Scientist: This site on a fungal peptidyl-tRNA hydrolase, from Fungi incertae sedis, mixes exposed leucines with glutamates and polar loops. How can an 83-residue minibinder cover the greasy parts while satisfying the polar ones?

The target sequence is: MAVCCSLPILTVATTSVMTQACHAATAALWETRHLSDTMAYVEDLPNMHKVVLEASGTKSLATLETVSERLKALDVQHYRWIEQPEDLLTCIATQPTRRSTIQDAIKKCQLWRS

The starting binder is: GPSPSEQQQQLIQQNKQIIEDIQWKIQIRQVYIDYYQKQIKKNNKKNKKETKKLKKRIKKLKKHKKRYQRQLKPFQKILSLLA

A model of the two together, with the target as the first chain:
Amino acid sequence: MAVCCSLPILTVATTSVMTQACHAATAALWETRHLSDTMAYVEDLPNMHKVVLEASGTKSLATLETVSERLKALDVQHYRWIEQPEDLLTCIATQPTRRSTIQDAIKKCQLWRS
Amino acid sequence: GPSPSEQQQQLIQQNKQIIEDIQWKIQIRQVYIDYYQKQIKKNNKKNKKETKKLKKRIKKLKKHKKRYQRQLKPFQKILSLLA
Repeated sequence: MAVCCSLPILTVATTSVMTQACHAATAALWETRHLSDTMAYVEDLPNMHKVVLEASGTKSLATLETVSERLKALDVQHYRWIEQPEDLLTCIATQPTRRSTIQDAIKKCQLWRS
Repeated sequence: GPSPSEQQQQLIQQNKQIIEDIQWKIQIRQVYIDYYQKQIKKNNKKNKKETKKLKKRIKKLKKHKKRYQRQLKPFQKILSLLA
């Protein structure tokens, strides 16, 4: 089973955070649609599980950048959703993957609470 | 169609969503301002080129944050009158 991790953001605006996660997850699936893991994931529509995490505390932006760097080091494809016009990273979503594969990248994140 | 009371509730909900969207745009920009200010302090005059770039980014963020704050005010007034 593949787990897609979306990292929503810092703020209290719940609807906007949901939209950022949707953007990032959709883009991650689209950009990796040629990978066998992504094909298997989307072909099993009833089990397209997602884990939505938030970066912890006052260091949340630094944590988000660290997650991206560690995913890159693990060779895990991910999409960085960018808010314009200032090019602000607001959310990261991985390709479909297993939690054990990315555990070190996400260890400072916790389950998002709405 | 909806009754006058239901129409007012729809307007309240639409207004709240607009306010929430604008507030998020303000909040994320303030978060980045704080983040870049901390990086400038860490540089402690040792990386003047990076510090100059960060200050330019902060200036742009503050400009857009103020624009969103101005856009927010009329929606907040409308909501206070509706509620």

Colleague: We can compare substitutions against the best design so far, the baseline. All structures and outcomes here are computed, and none has been confirmed by experiment.

Scientist: Take K25E+Y32T+K60H. Binder Lys25 pairs with target Glu83, Tyr32 lies against target Leu61, Leu88 and Leu89, and Lys60 contacts target Pro85 and Glu86. Is binding predicted to strengthen or weaken?

Colleague: To weaken greatly, with no reliable bound pose. Charge repulsion at Glu83 and the missing aromatic ring are plausible causes, but their effects cannot be separated.

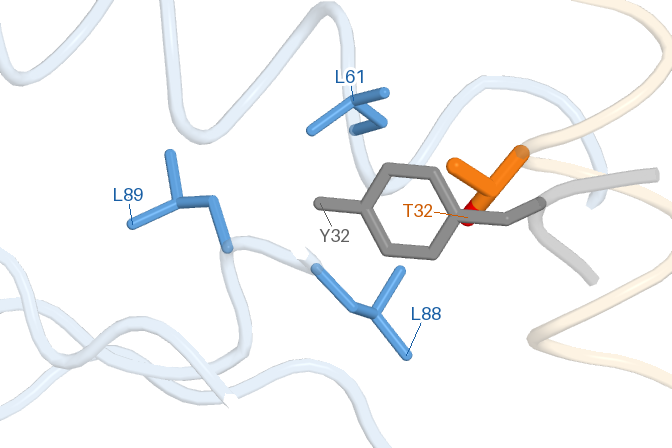
Y32T beside target Leu61, Leu88 and Leu89, with the old side chain gray, the new one orange and target residues blue. Only one of the repeated predictions is pictured each time, with dashes for its possible hydrogen bonds; the text follows the consensus of the predictions, so the two can differ.

Scientist: In E20A+R29K+L61H, binder Glu20 starts out hydrogen-bonded to target Thr15, Arg29 salt-bridged to Glu83 and Glu86, and binder Leu61 against Glu86 and Leu88. Is predicted binding gained or reduced?

Colleague: Sharply reduced, and the placement becomes uncertain. Lysine keeps the charge but has fewer hydrogen-bond donors, while histidine is more polar than leucine. Any of the substitutions could contribute.

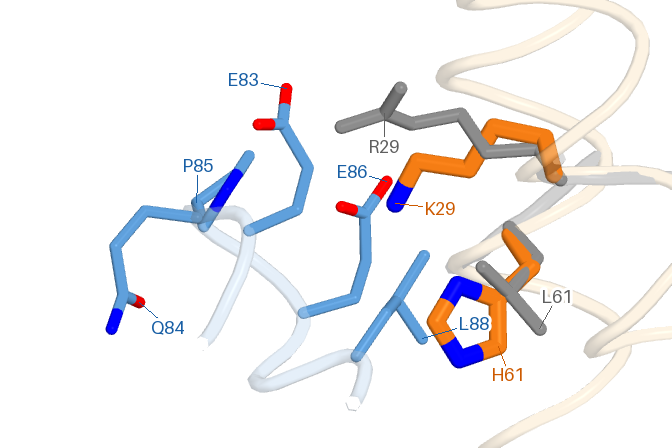
R29K and L61H overlaid on the baseline pose, near target Glu83, Glu86 and Leu88.

Scientist: Is E20Y alone a downgrade? Besides bonding to target Thr15, the glutamate rests on Ala13.

Colleague: No, essentially a lateral move in the predictions. Tyr20 keeps the Ala13 contact without the hydrogen bonds, and binder Trp24 loses touch with Ala13. Those bonds seem dispensable.

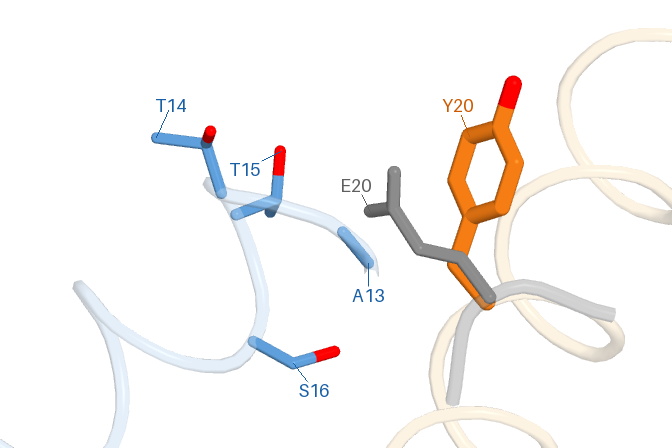
E20Y beside target Ala13 through Ser16.

Scientist: Does E20V, replacing that same glutamate, strengthen or weaken predicted binding?

Colleague: Neither. Val20 only grazes target Ala13, Thr15 and Ser16, while binder Ile28 picks up target Ile9 and Arg29 packs against Glu83. Position 20 appears tolerant of quite different shapes.

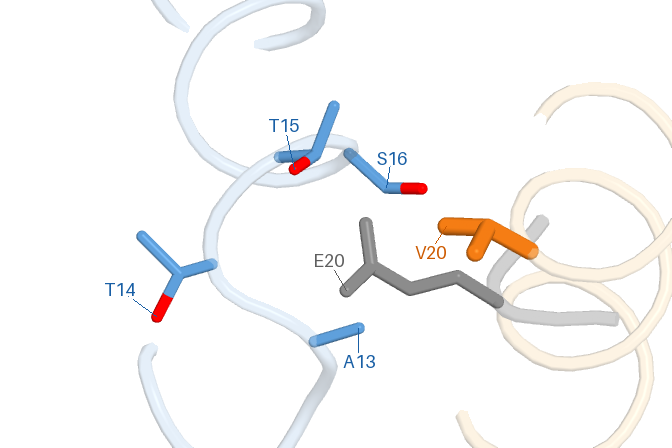
E20V beside target Ala13 through Ser16.

Scientist: Binder Tyr32 also hydrogen-bonds to the backbone of target Leu89. Is binding gained or reduced with Y32F?

Colleague: It is predicted to be about unchanged. Phe32 loses that bond but still covers target Leu61, Leu88 and Leu89, and binder Gln27 gains a bond to the Val12 backbone. The ring probably matters more than its hydroxyl.

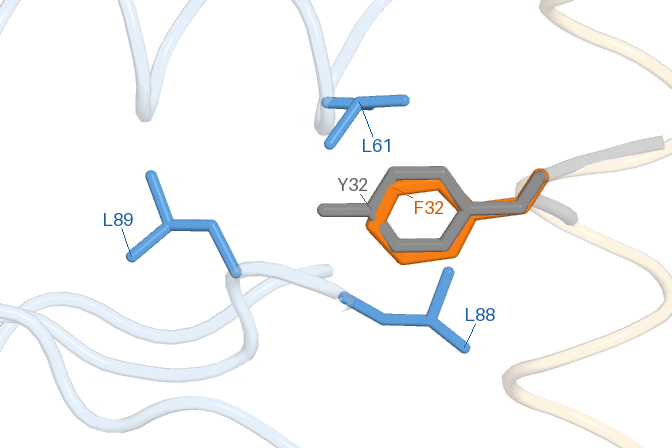
Y32F with target Leu61, Leu88 and Leu89.

Scientist: Binder Lys38 just brushes target Thr58. Should K38E count as a downgrade?

Colleague: No, the prediction is level. Glu38 makes no lasting contact, though binder Ile28 gains target Ile9. Tolerating a charge reversal suggests that this position lies at the interface's edge.

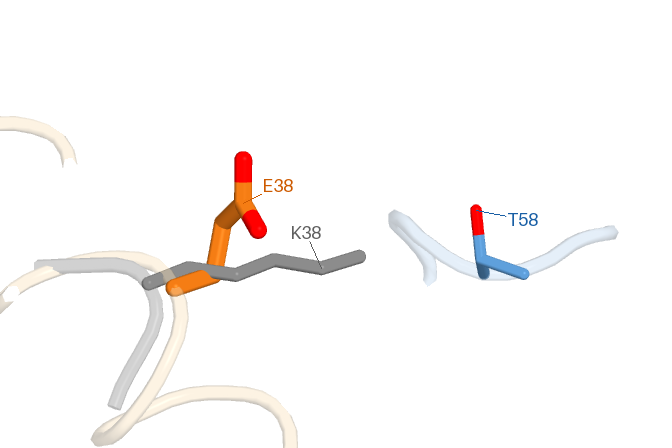
K38E near target Thr58.

Scientist: Does K38N, a neutral replacement for that lysine near Thr58, strengthen or weaken binding?

Colleague: Neither; predicted binding stays about the same. Asn38 also finds no consistent partner, which fits a position facing mostly solvent.

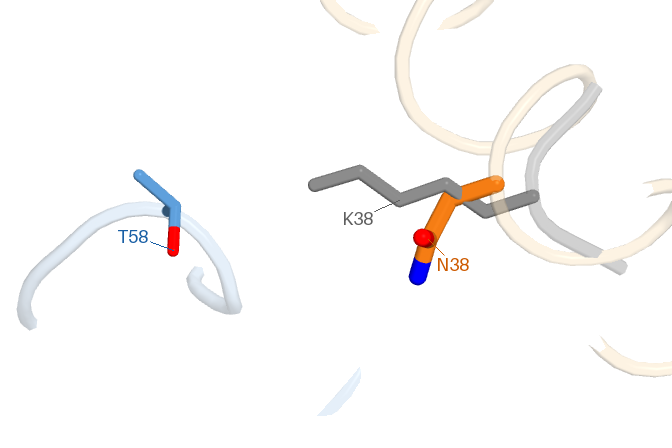
K38N near target Thr58.

Scientist: Binder Val31 sits against target Leu61. Is binding gained or reduced with V31L?

Colleague: Gained, according to the prediction, and this becomes the baseline. Leu31 keeps target Leu61 and also reaches Pro8, while binder Gln27 bonds to the Val12 backbone. The longer side chain probably buries more nonpolar surface, and leucine also suits a helix better than valine.

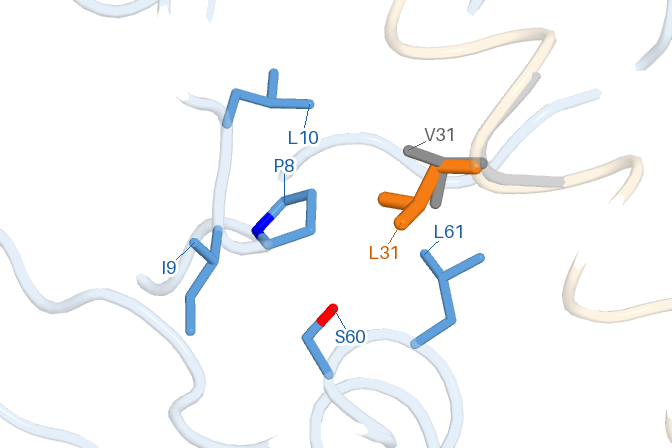
V31L among target Pro8, Ile9, Leu10, Ser60 and Leu61.

Scientist: Now consider E20K+W24Y+Y32K. Binder Glu20 bonds to target Thr15, Tyr32 covers the target leucines, and Trp24 spans Leu10, Ala13, Ser16, Gln20, Glu83 and Thr90. Is it a downgrade?

Colleague: Yes, a large predicted downgrade, with no dependable complex. Putting a charge against the leucines is a likely cost, though the other substitutions may share the responsibility.

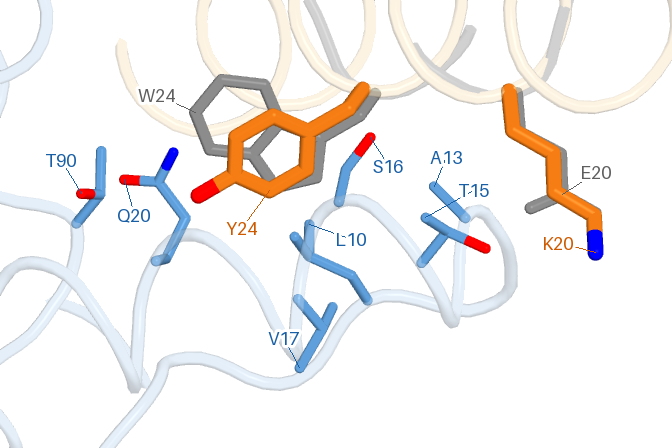
W24Y and E20K overlaid on the baseline pose, near target Leu10, Ala13, Thr15, Gln20 and Thr90.

Scientist: In this baseline, binder Lys60 leans on target Glu86. Does K60H alone strengthen or weaken predicted binding?

Colleague: Neither, although His60 hardly reaches Glu86. This suggests that the earlier result for K25E+Y32T+K60H owes more to its other substitutions.

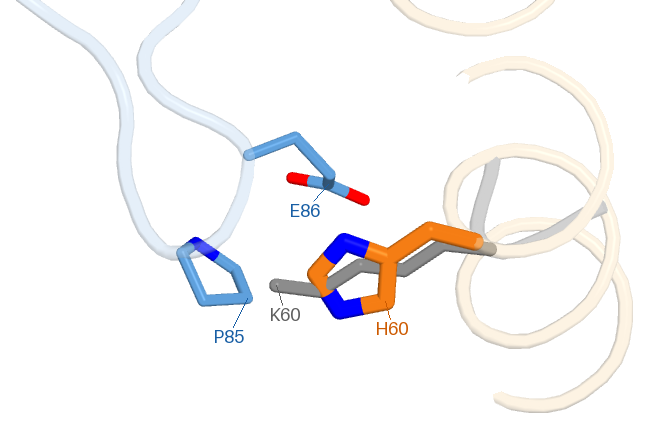
K60H near target Pro85 and Glu86.

Scientist: R29I+K38N+L61I replaces the binder's arginine bridging target Glu83 and Glu86, its lysine near Thr58, and its leucine on Glu86 and Leu88. Is binding gained or reduced?

Colleague: Neither, as modelled. Ile29 rests on Glu86 without salt bridges, Asn38 has no stable contact, and Ile61 only skims its partners. Binder Ile28, Lys60 and His64 lose interactions too. However, binder Lys25 now packs against Glu83 and Glu86 and bonds to the Gln84 backbone, perhaps standing in for the arginine.

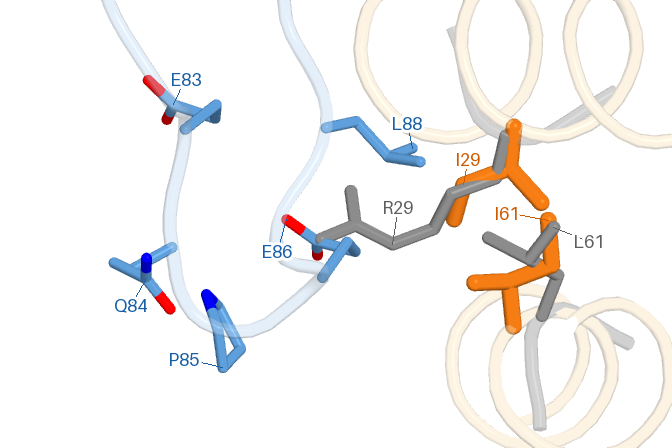
R29I and L61I beside target Glu83 through Glu86 and Leu88.

Scientist: Binder Gln27 touches target Leu10 and bonds to Thr11 and Val12, while Lys60 and Leu61 meet the target around Glu86. Is Q27Y+K60M+L61Y a downgrade?

Colleague: Yes, a severe one in the predictions, leaving the pose unresolved. Either tyrosine might crowd its surroundings, but no contacts are available to test that idea.

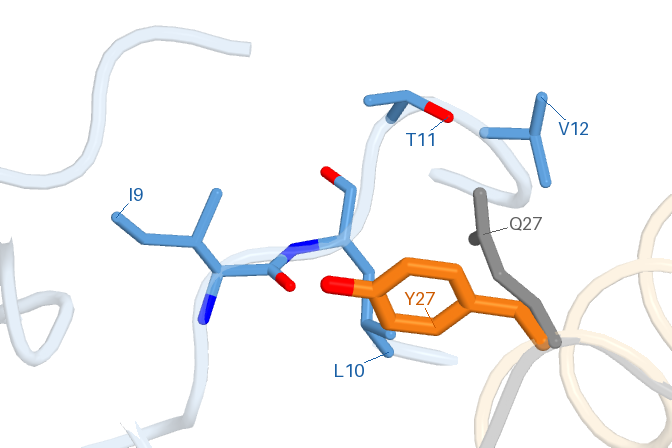
Q27Y overlaid on the baseline pose, beside target Ile9 through Val12.

Scientist: Binder Ile28 contacts target Thr90, Lys60 contacts Glu86, and His64 lies on Pro85 while bonding to Glu86. Does I28A+K60R+H64R strengthen or weaken binding?

Colleague: It is predicted to weaken it. Arg64 forms a salt bridge with Glu86, but Arg60 makes only glancing contact, Ala28 no longer holds Thr90, and binder Leu31 loses Pro8. Lost packing may outweigh the new charge pair, although no substitution is isolated here.

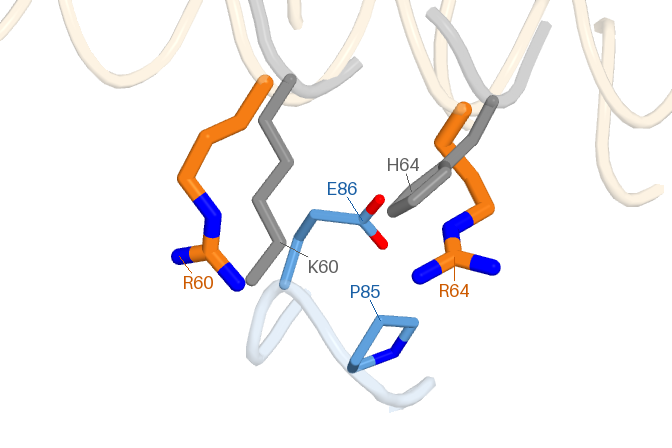
H64R and K60R beside target Pro85 and Glu86.

Scientist: Binder Leu61, on the second helix, nestles against target Glu86 and Leu88. Is predicted binding gained or reduced with L61N alone?

Colleague: Greatly reduced, with no convincing docked arrangement. Asparagine is similar in size but polar and less suited to helices, so it may undermine both the Leu88 contact and the binder's own packing. Isoleucine's earlier tolerance fits a need for an aliphatic side chain.

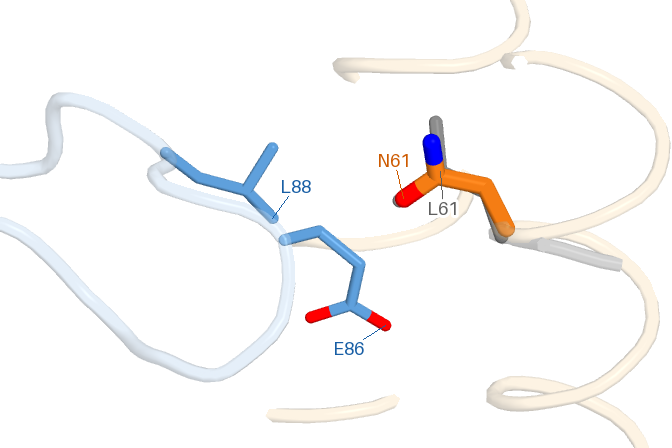
L61N overlaid on the baseline pose, near target Glu86 and Leu88.

Scientist: Binder Glu20 contacts target Ala13 and Thr15, Gln27 lies along Leu10 through Val12, and Tyr35 covers target Leu61 and Ala62. Is E20D+Q27A+Y35F a downgrade?

Colleague: No, a predicted upgrade, and it becomes the baseline. Asp20 packs against Ala13 and Thr15 and bonds to the Thr14 and Ser16 backbones and the Ser16 side chain. Ala27 only lightly meets Leu10 and Val12, and Phe35 keeps the tyrosine's partners. The shorter acid may fit the start of the target helix well, where backbone NH groups need acceptors, but the gain belongs to the combination.

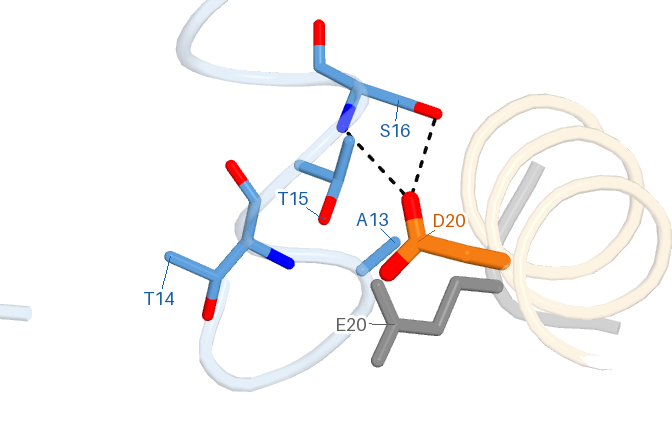
E20D beside target Ala13, Thr14, Thr15 and Ser16.

Scientist: Binder Asp21 now grazes target Ser16, Trp24 spans its broad patch including Glu83, and binder Leu61 still meets Glu86 and Leu88. Does D21Q+W24F+L61I strengthen or weaken binding?

Colleague: Neither; the prediction is about the same. Gln21 remains marginal, Phe24 keeps the patch except for Glu83, and Ile61 retains only Glu86. The smaller ring and the branched isomer apparently preserve enough hydrophobic bulk.

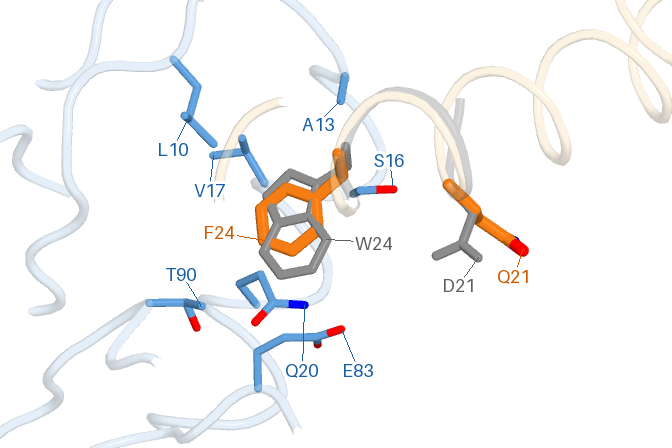
W24F and D21Q near target Leu10, Ala13, Ser16, Gln20, Glu83 and Thr90.

Scientist: Which design is best overall?

Colleague: The one carrying E20D+Q27A+V31L+Y35F, which has a confidently modelled interface and is predicted to bind better than the start.

Its sequence is: GPSPSEQQQQLIQQNKQIIDDIQWKIAIRQLYIDFYQKQIKKNNKKNKKETKKLKKRIKKLKKHKKRYQRQLKPFQKILSLLA

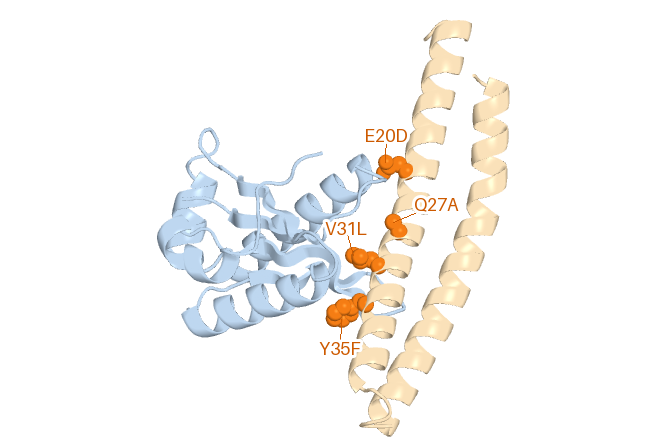
The final complex, with the target pale blue, the binder pale orange and side chains that differ from the start as orange spheres.

Scientist: So what does this target want from a binder?

Colleague: The predictions favor a hydrophobic face with polar contacts around it. On the binder's first helix, that means aromatic rings at 24, 32 and 35, leucine at 31 reaching target Pro8 and Leu61, and probably Ile28 against Thr90. On the second, position 61 prefers leucine, with isoleucine tolerated.

Binder Lys25, Arg29 and His64 complement target Glu83 and Glu86, though the arginine appears replaceable. Asp20 with Ala27 and Phe35 is favored as a set, while position 38 is permissive and 60 accepts histidine. Avoid asparagine at 61. On the less direct evidence of combined substitutions, also be wary of histidine or tyrosine there, losing the ring at 32, shrinking 28 or placing an acid at 25.